Biochemist: The target is 60S ribosomal protein L26, part of the large ribosomal subunit. The site spans two helical stretches, a strand and nearby loops, and the binder is an 86-residue miniprotein.

Target: MKFNKNISSSRRKQRKAHFTANPSERRIRMSSTLSKELRTKYGFRSFPIRTNDKVTVIAGKFKNKSGTVVQVRRKDYKVYVDCCEGLRRNGKKKYIGIDASNLRIDEFYMEEGRDKIIEKKMN

Starting binder: DLKLLEEFKVFARFYQKRYSKRRTLRVIRYQLRDLKEIKISSSTRRRIRSLLNELRSLVRSGKASKRTLKRYYRKMIRVFERALNQ

Modelled complex:
């Protein structure tokens, strides 16, 4: 029995689950912290981020910029926000991928079915 | 622009597992602020503001329950939907 087995196995298990997760599991793993207002209203601290949510970047190059989520790429665990742009080598603009953990949700985009998911988490 | 209406719909079905007076007062304050920002008729805004203020009064006085909250959110949904259908 190796020492620190639970700690080492837990980190190793978490990394494997992270990289082998199917799209549905990745959606849940791609969660962002909620604003104080949303936490007060709904009673939970984080939620899976979705296209059209309004967010603020809380860390990194674009810190304190606010915008709307343009795309959520579960393949790479990257979120693209309209305020987070850079330049390609050819001079064309591109969105820069942001980790969900570096984003805060300020407003939910309410689409069919999401209200039910929110309600489940409230209970 | 329908964000507040969708929020009311959620709260009409499920308002928090455990009722909290202090938290509920904060929620109503946020909703009153949000009401100022949305594009609706002045009469509709006044009607919804009146309902939110009535609810706030009941919460402050200790006369509100989760059932009270759900009832008021259903009332405000009806006001919103009537205004949107006209």
């Amino acid at each position: 029995m190796k020492f620190n087995k639970n700690i080492s196995s837990s980190r190793r298990k978490q990394r494997k689950a992270h990289f082998t997760a199917n799209p549905s599991e990745r959606r849940i793993r791609m969660s962002s912290t909620l604003s104080k207002e949303l936490r007060t209203k709904y009673g939970f601290r984080s939620f899976p981020i979705r296209t059209n949510d309004k967010v603020t970047v809380i860390a990194g190059k674009f810190k304190n910029k606010s915008g709307t989520v343009v795309q959520v790429r579960r393949k790479d665990y990257k979120v693209y926000v309209d305020c987070c742009e850079g330049l390609r080598r050819n001079g064309k603009k591109k969105y820069i991928g942001i980790d969900a953990s570096n984003l805060r949700i300020d407003e939910f985009y309410m689409e069919e079915g999401r209200d039910k998911i929110i309600e489940k988490k409230m209970n | 622009d329908l964000k507040l209406l969708e929020e009311f719909k959620v709260f009409a079905r499920f308002y928090q597992k455990r009722y909290s007076k202090r938290r509920t007062l904060r929620v109503i304050r946020y909703q009153l602020r949000d009401l100022k920002e949305i594009k609706i008729s002045s009469s509709t805004r006044r009607r919804i503001r009146s309902l939110l203020n009535e609810l706030r009064s009941l919460v402050r006085s200790g006369k509100a329950s989760k059932r009270t909250l759900k009832r008021y959110y259903r009332k405000m949904i009806r006001v919103f939907e009537r205004a949107l259908n006209q």

Structural biologist: All structures and outcomes here are model predictions, so experiments could show something different.

Biochemist: What does lysine in place of the binder's Tyr30 do to the complex?

Structural biologist: It greatly weakens predicted binding. Tyr30, on the second helix, lies against target Glu37, Thr40 and Lys41. Lysine yields no reliable pose, suggesting that the broad ring matters.

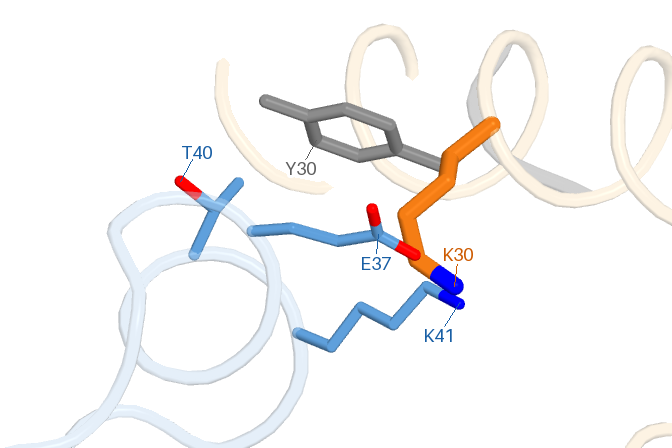
Lysine (orange) replaces Tyr30 (gray) on the earlier pose, beside target Glu37, Thr40 and Lys41 (blue). In every panel, a dashed line is a polar contact in that particular model; the text goes by what most predictions agree on, which may be fewer bonds.

Biochemist: With histidine in place of Phe14 and glutamate in place of Asp34, would the binder hold more firmly?

Structural biologist: Yes, in the model, and this becomes the working design. Loop position 14 trades target Glu119 and Asn123 for Met122, while Glu34 preserves the salt bridge to target Lys41. Neither substitution can be credited alone.

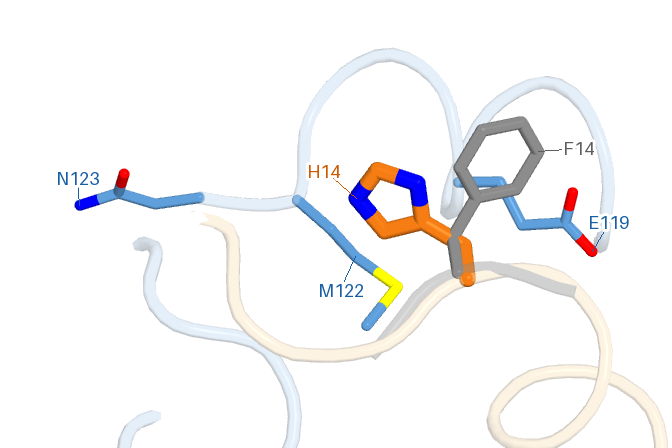
Histidine replaces Phe14 near target Glu119, Met122 and Asn123.

Biochemist: How would you categorise phenylalanine in place of Arg26?

Structural biologist: Strongly affinity-reducing, as predicted. Arginine rests on target Thr40. The ring also reaches Glu37 and Lys41, but the binder's Arg13 loses its salt bridge to target Glu119, and other packing disappears.

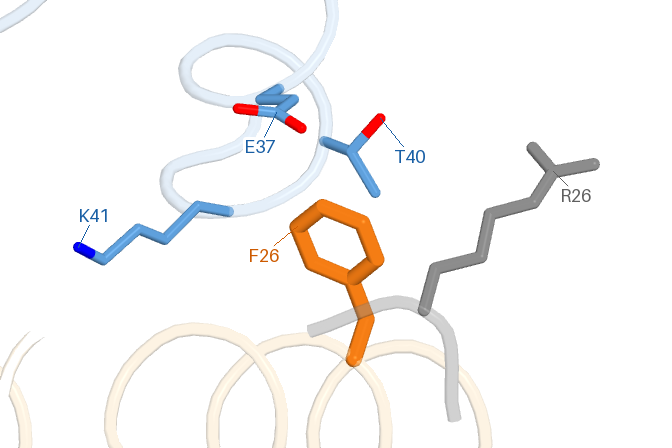
Phenylalanine replaces Arg26 near target Glu37, Thr40 and Lys41.

Biochemist: What does histidine in place of Arg26 do?

Structural biologist: It sharply weakens the modelled complex. Histidine still touches target Thr40, but binder Arg33 loses its bridge to target Glu37. Both rings fare badly, so arginine's flexibility or charge may matter.

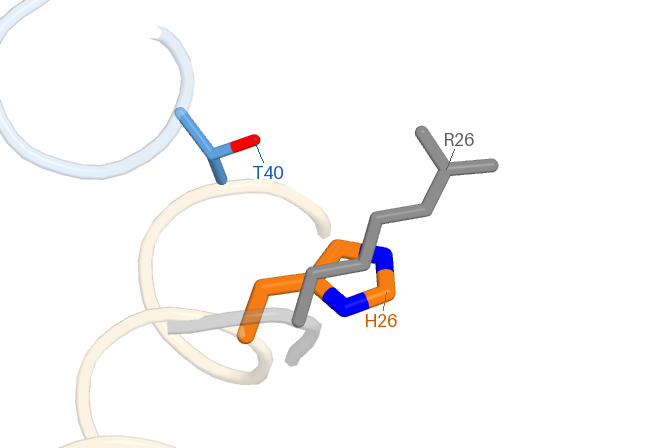
Histidine replaces Arg26 beside target Thr40.

Biochemist: Would aspartate in place of Glu7, with lysine in place of Arg23, tighten the hold?

Structural biologist: No, the predicted hold is far weaker. Glu7, on the first helix, pairs with target Lys41, and Arg23 hydrogen-bonds to target Thr40's backbone. Charges are preserved, yet no dependable pose emerges; either shorter side chain could be responsible.

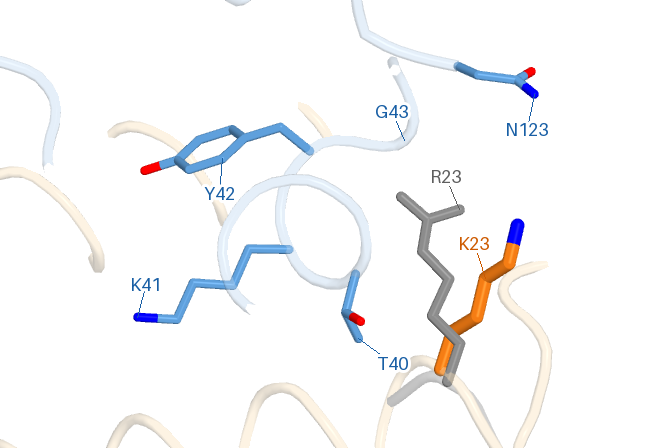
Lysine replaces Arg23 on the earlier pose, near target Thr40, Lys41, Tyr42 and Gly43.

Biochemist: Where does lysine in place of Arg33 fall?

Structural biologist: Affinity-neutral in the prediction, so Arg33 stays. Its salt bridge to target Glu37 gives way to no lasting contact, suggesting that this pair is dispensable.

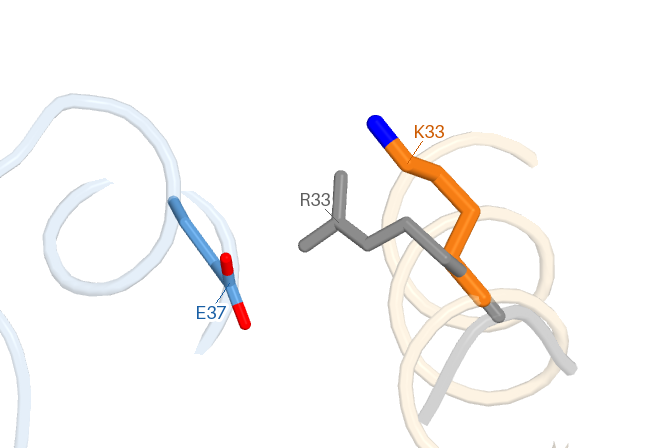
Lysine replaces Arg33 near target Glu37.

Biochemist: What is the effect of tyrosine in place of Glu6?

Structural biologist: It strengthens predicted binding and joins the working design. Glutamate touches target Met110 but sits near Asp115, a like charge. Tyrosine spreads over target Met110, Glu111, Glu112 and Asp115 and hydrogen-bonds to Glu112's backbone. Wider packing and less repulsion probably both help.

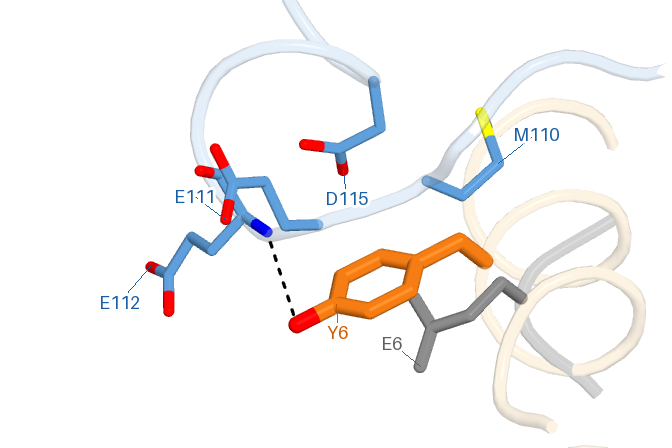
Tyrosine replaces Glu6 beside target Met110, Glu111, Glu112 and Asp115.

Biochemist: Would glutamate in place of Tyr6, with tyrosine in place of Glu34, grip better?

Structural biologist: No, the modelled grip loosens. Position 6 loses its wider packing and hydrogen bond and again faces target Asp115's charge. Tyr34 gives up the bridge to target Lys41 without finding a stable partner. Both may contribute.

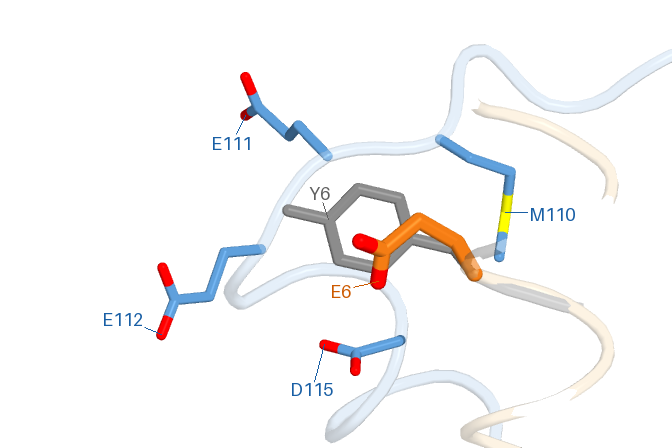
Glutamate replaces Tyr6 near target Met110, Glu111, Glu112 and Asp115.

Biochemist: How do you class lysine in place of Arg13, with serine in place of Arg23?

Structural biologist: Strongly affinity-reducing, by prediction. Arg13 bridges to target Asp115 and Glu119, whereas lysine merely leans on Glu119. Serine only grazes target Thr40, losing the backbone hydrogen bond. Their effects can't be separated.

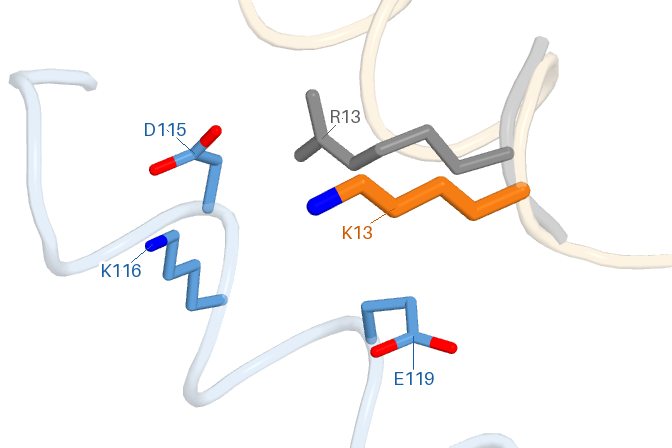
Lysine replaces Arg13 near target Asp115, Lys116 and Glu119.

Biochemist: What follows from tyrosine in place of Arg13 and histidine in place of Tyr30?

Structural biologist: Much weaker predicted binding, with no trustworthy pose. The pair removes the charge facing target Asp115 and Glu119 and shrinks the ring over Glu37, Thr40 and Lys41. Either might suffice.

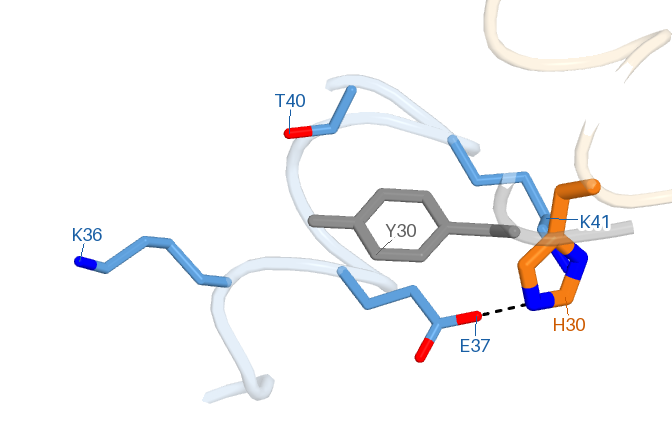
Histidine replaces Tyr30 near target Lys36, Glu37, Thr40 and Lys41.

Biochemist: Would alanine in place of Tyr6, with aspartate in place of Glu34, hold more firmly?

Structural biologist: No, less firmly in the model. Alanine retains only target Met110, while Asp34 still pairs with target Lys41. I suspect the missing ring, though binder Arg23 also loses its hydrogen bond and neither substitution is isolated.

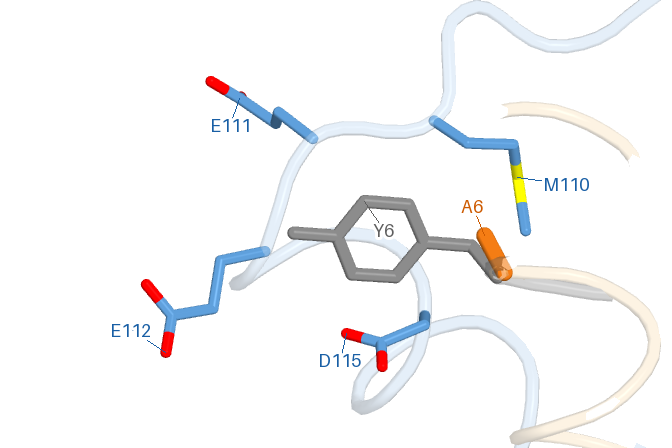
Alanine replaces Tyr6 near target Met110, Glu111, Glu112 and Asp115.

Biochemist: Which category fits methionine in place of His14?

Structural biologist: Affinity-reducing, as computed. In the working design, histidine touches both target Glu119 and Met122. Methionine keeps only Met122, which binder Phe11 stops touching. A polar ring may better suit this partly charged surface.

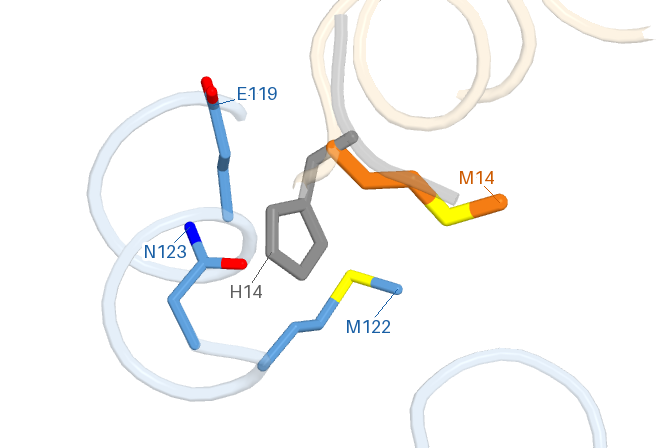
Methionine replaces His14 near target Glu119, Met122 and Asn123.

Biochemist: What do leucine in place of Arg13 and isoleucine in place of Val27 do?

Structural biologist: They weaken the predicted complex. Leucine touches target Glu119 but forms no salt bridges, and position 27 keeps target Lys41 while losing Thr40. Binder Lys17 now pairs with Glu119, perhaps compensating in part.

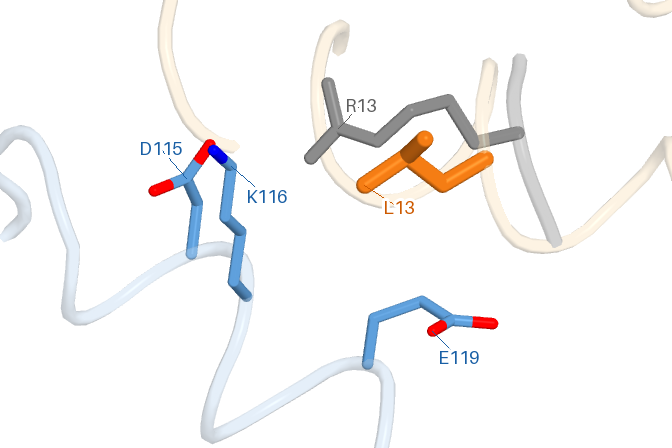
Leucine replaces Arg13 near target Asp115, Lys116 and Glu119.

Biochemist: Would leucine in place of Phe11 firm up the hold?

Structural biologist: No, the computed hold slackens. Phenylalanine nestles against target Lys41, Tyr42 and Met122; leucine only brushes Lys41 and Met122. It seems too small to span this patch.

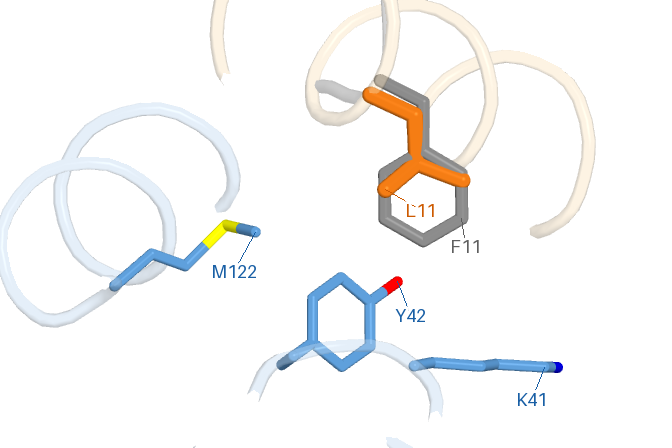
Leucine replaces Phe11 near target Lys41, Tyr42 and Met122.

Biochemist: How would you class tyrosine in place of Arg13, alone?

Structural biologist: Strongly affinity-reducing in the model. Both salt bridges vanish, tyrosine hardly reaches target Glu119, and binder Phe11 leaves target Met122. Arginine's branched, positive tip apparently suits the two acids better.

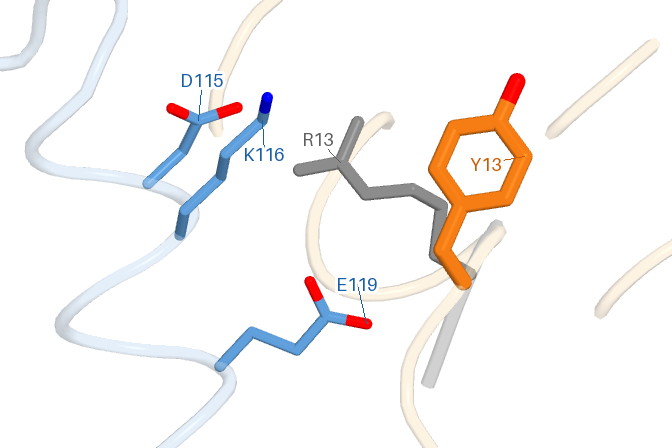
Tyrosine replaces Arg13 near target Asp115, Lys116 and Glu119.

Biochemist: What does phenylalanine in place of Glu7 do?

Structural biologist: It greatly weakens predicted binding, leaving no credible pose. Glutamate's charge pairing with target Lys41 is lost, though the ring's bulk could also interfere.

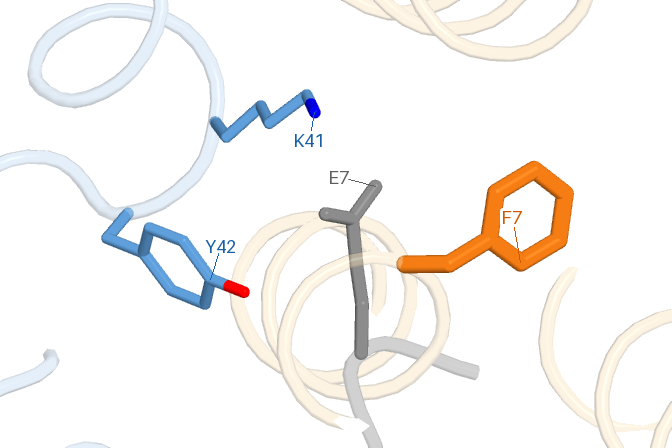
Phenylalanine replaces Glu7 on the earlier pose, near target Lys41 and Tyr42.

Biochemist: Would alanine in place of Glu7 hold more firmly?

Structural biologist: No, far less firmly by prediction, and again the pose is uncertain. Alanine adds no bulk, which points to losing glutamate's contact with target Lys41 as the problem.

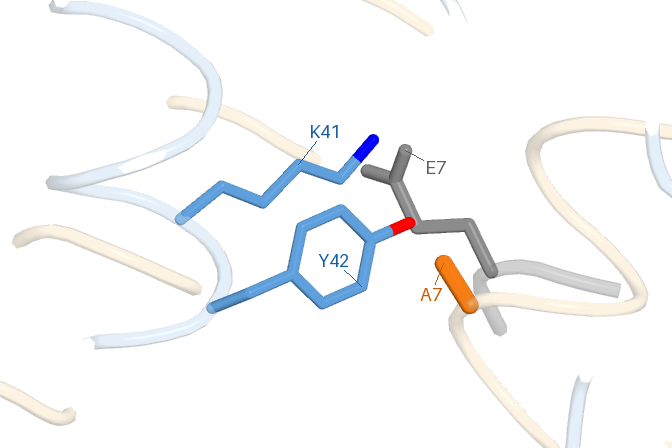
Alanine replaces Glu7 on the earlier pose, near target Lys41 and Tyr42.

Biochemist: Where does tyrosine in place of Arg23 belong?

Structural biologist: It is predicted to be strongly affinity-reducing. Arginine packs against target Thr40 and hydrogen-bonds to its backbone; tyrosine scarcely touches it, and the binder shifts. That bond may help set the pose.

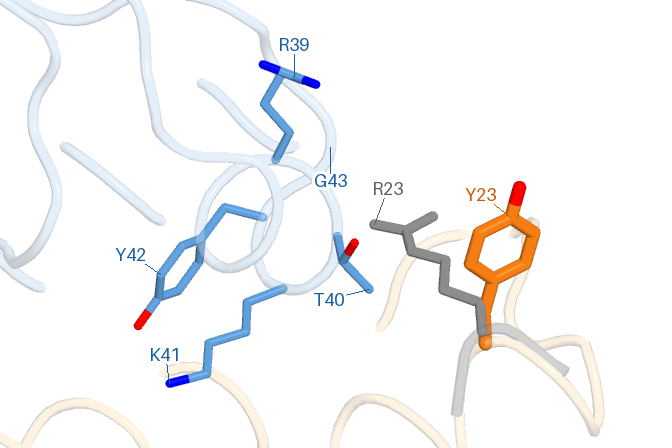
Tyrosine replaces Arg23 near target Arg39, Thr40, Lys41, Tyr42 and Gly43.

Biochemist: Which design is best overall?

Structural biologist: The one from the seventh trial, carrying Tyr6, His14 and Glu34. Its predicted binding is far better than the starting design's, and its interface is modelled with confidence.

Final binder: DLKLLYEFKVFARHYQKRYSKRRTLRVIRYQLRELKEIKISSSTRRRIRSLLNELRSLVRSGKASKRTLKRYYRKMIRVFERALNQ

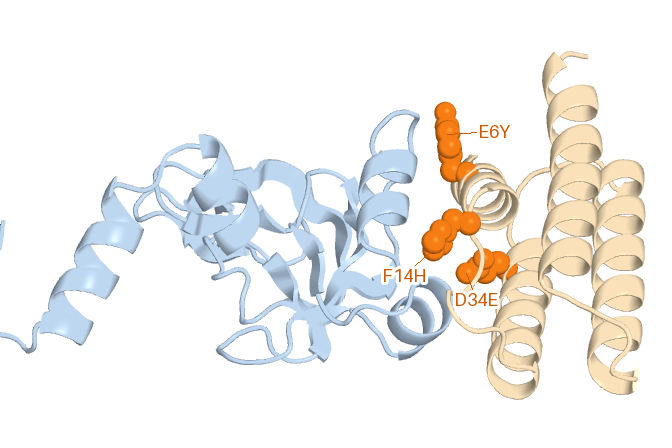
The final complex shows the target in pale blue, the binder in pale orange and the changed side chains as orange spheres.

Biochemist: So what does this target want from a binder?

Structural biologist: Around target Lys41, the predictions favor glutamate at binder position 7, with Phe11 and Tyr30 providing broad aromatic packing. Beside target Thr40, they favor long, flexible arginines at 23 and 26. Across the target's acidic patch, they favor Tyr6 against the loop from Met110 to Glu112, Arg13 bridging Asp115 and Glu119, and His14 over Glu119 and Met122. Glu34 also pairs with target Lys41, although its separate benefit is unknown, and binder position 33 tolerates lysine.

They argue against an acid at binder position 6, uncharged replacements at 7 or 13, leucine at 11, methionine at 14, rings at 23 or 26, and lysine at 30.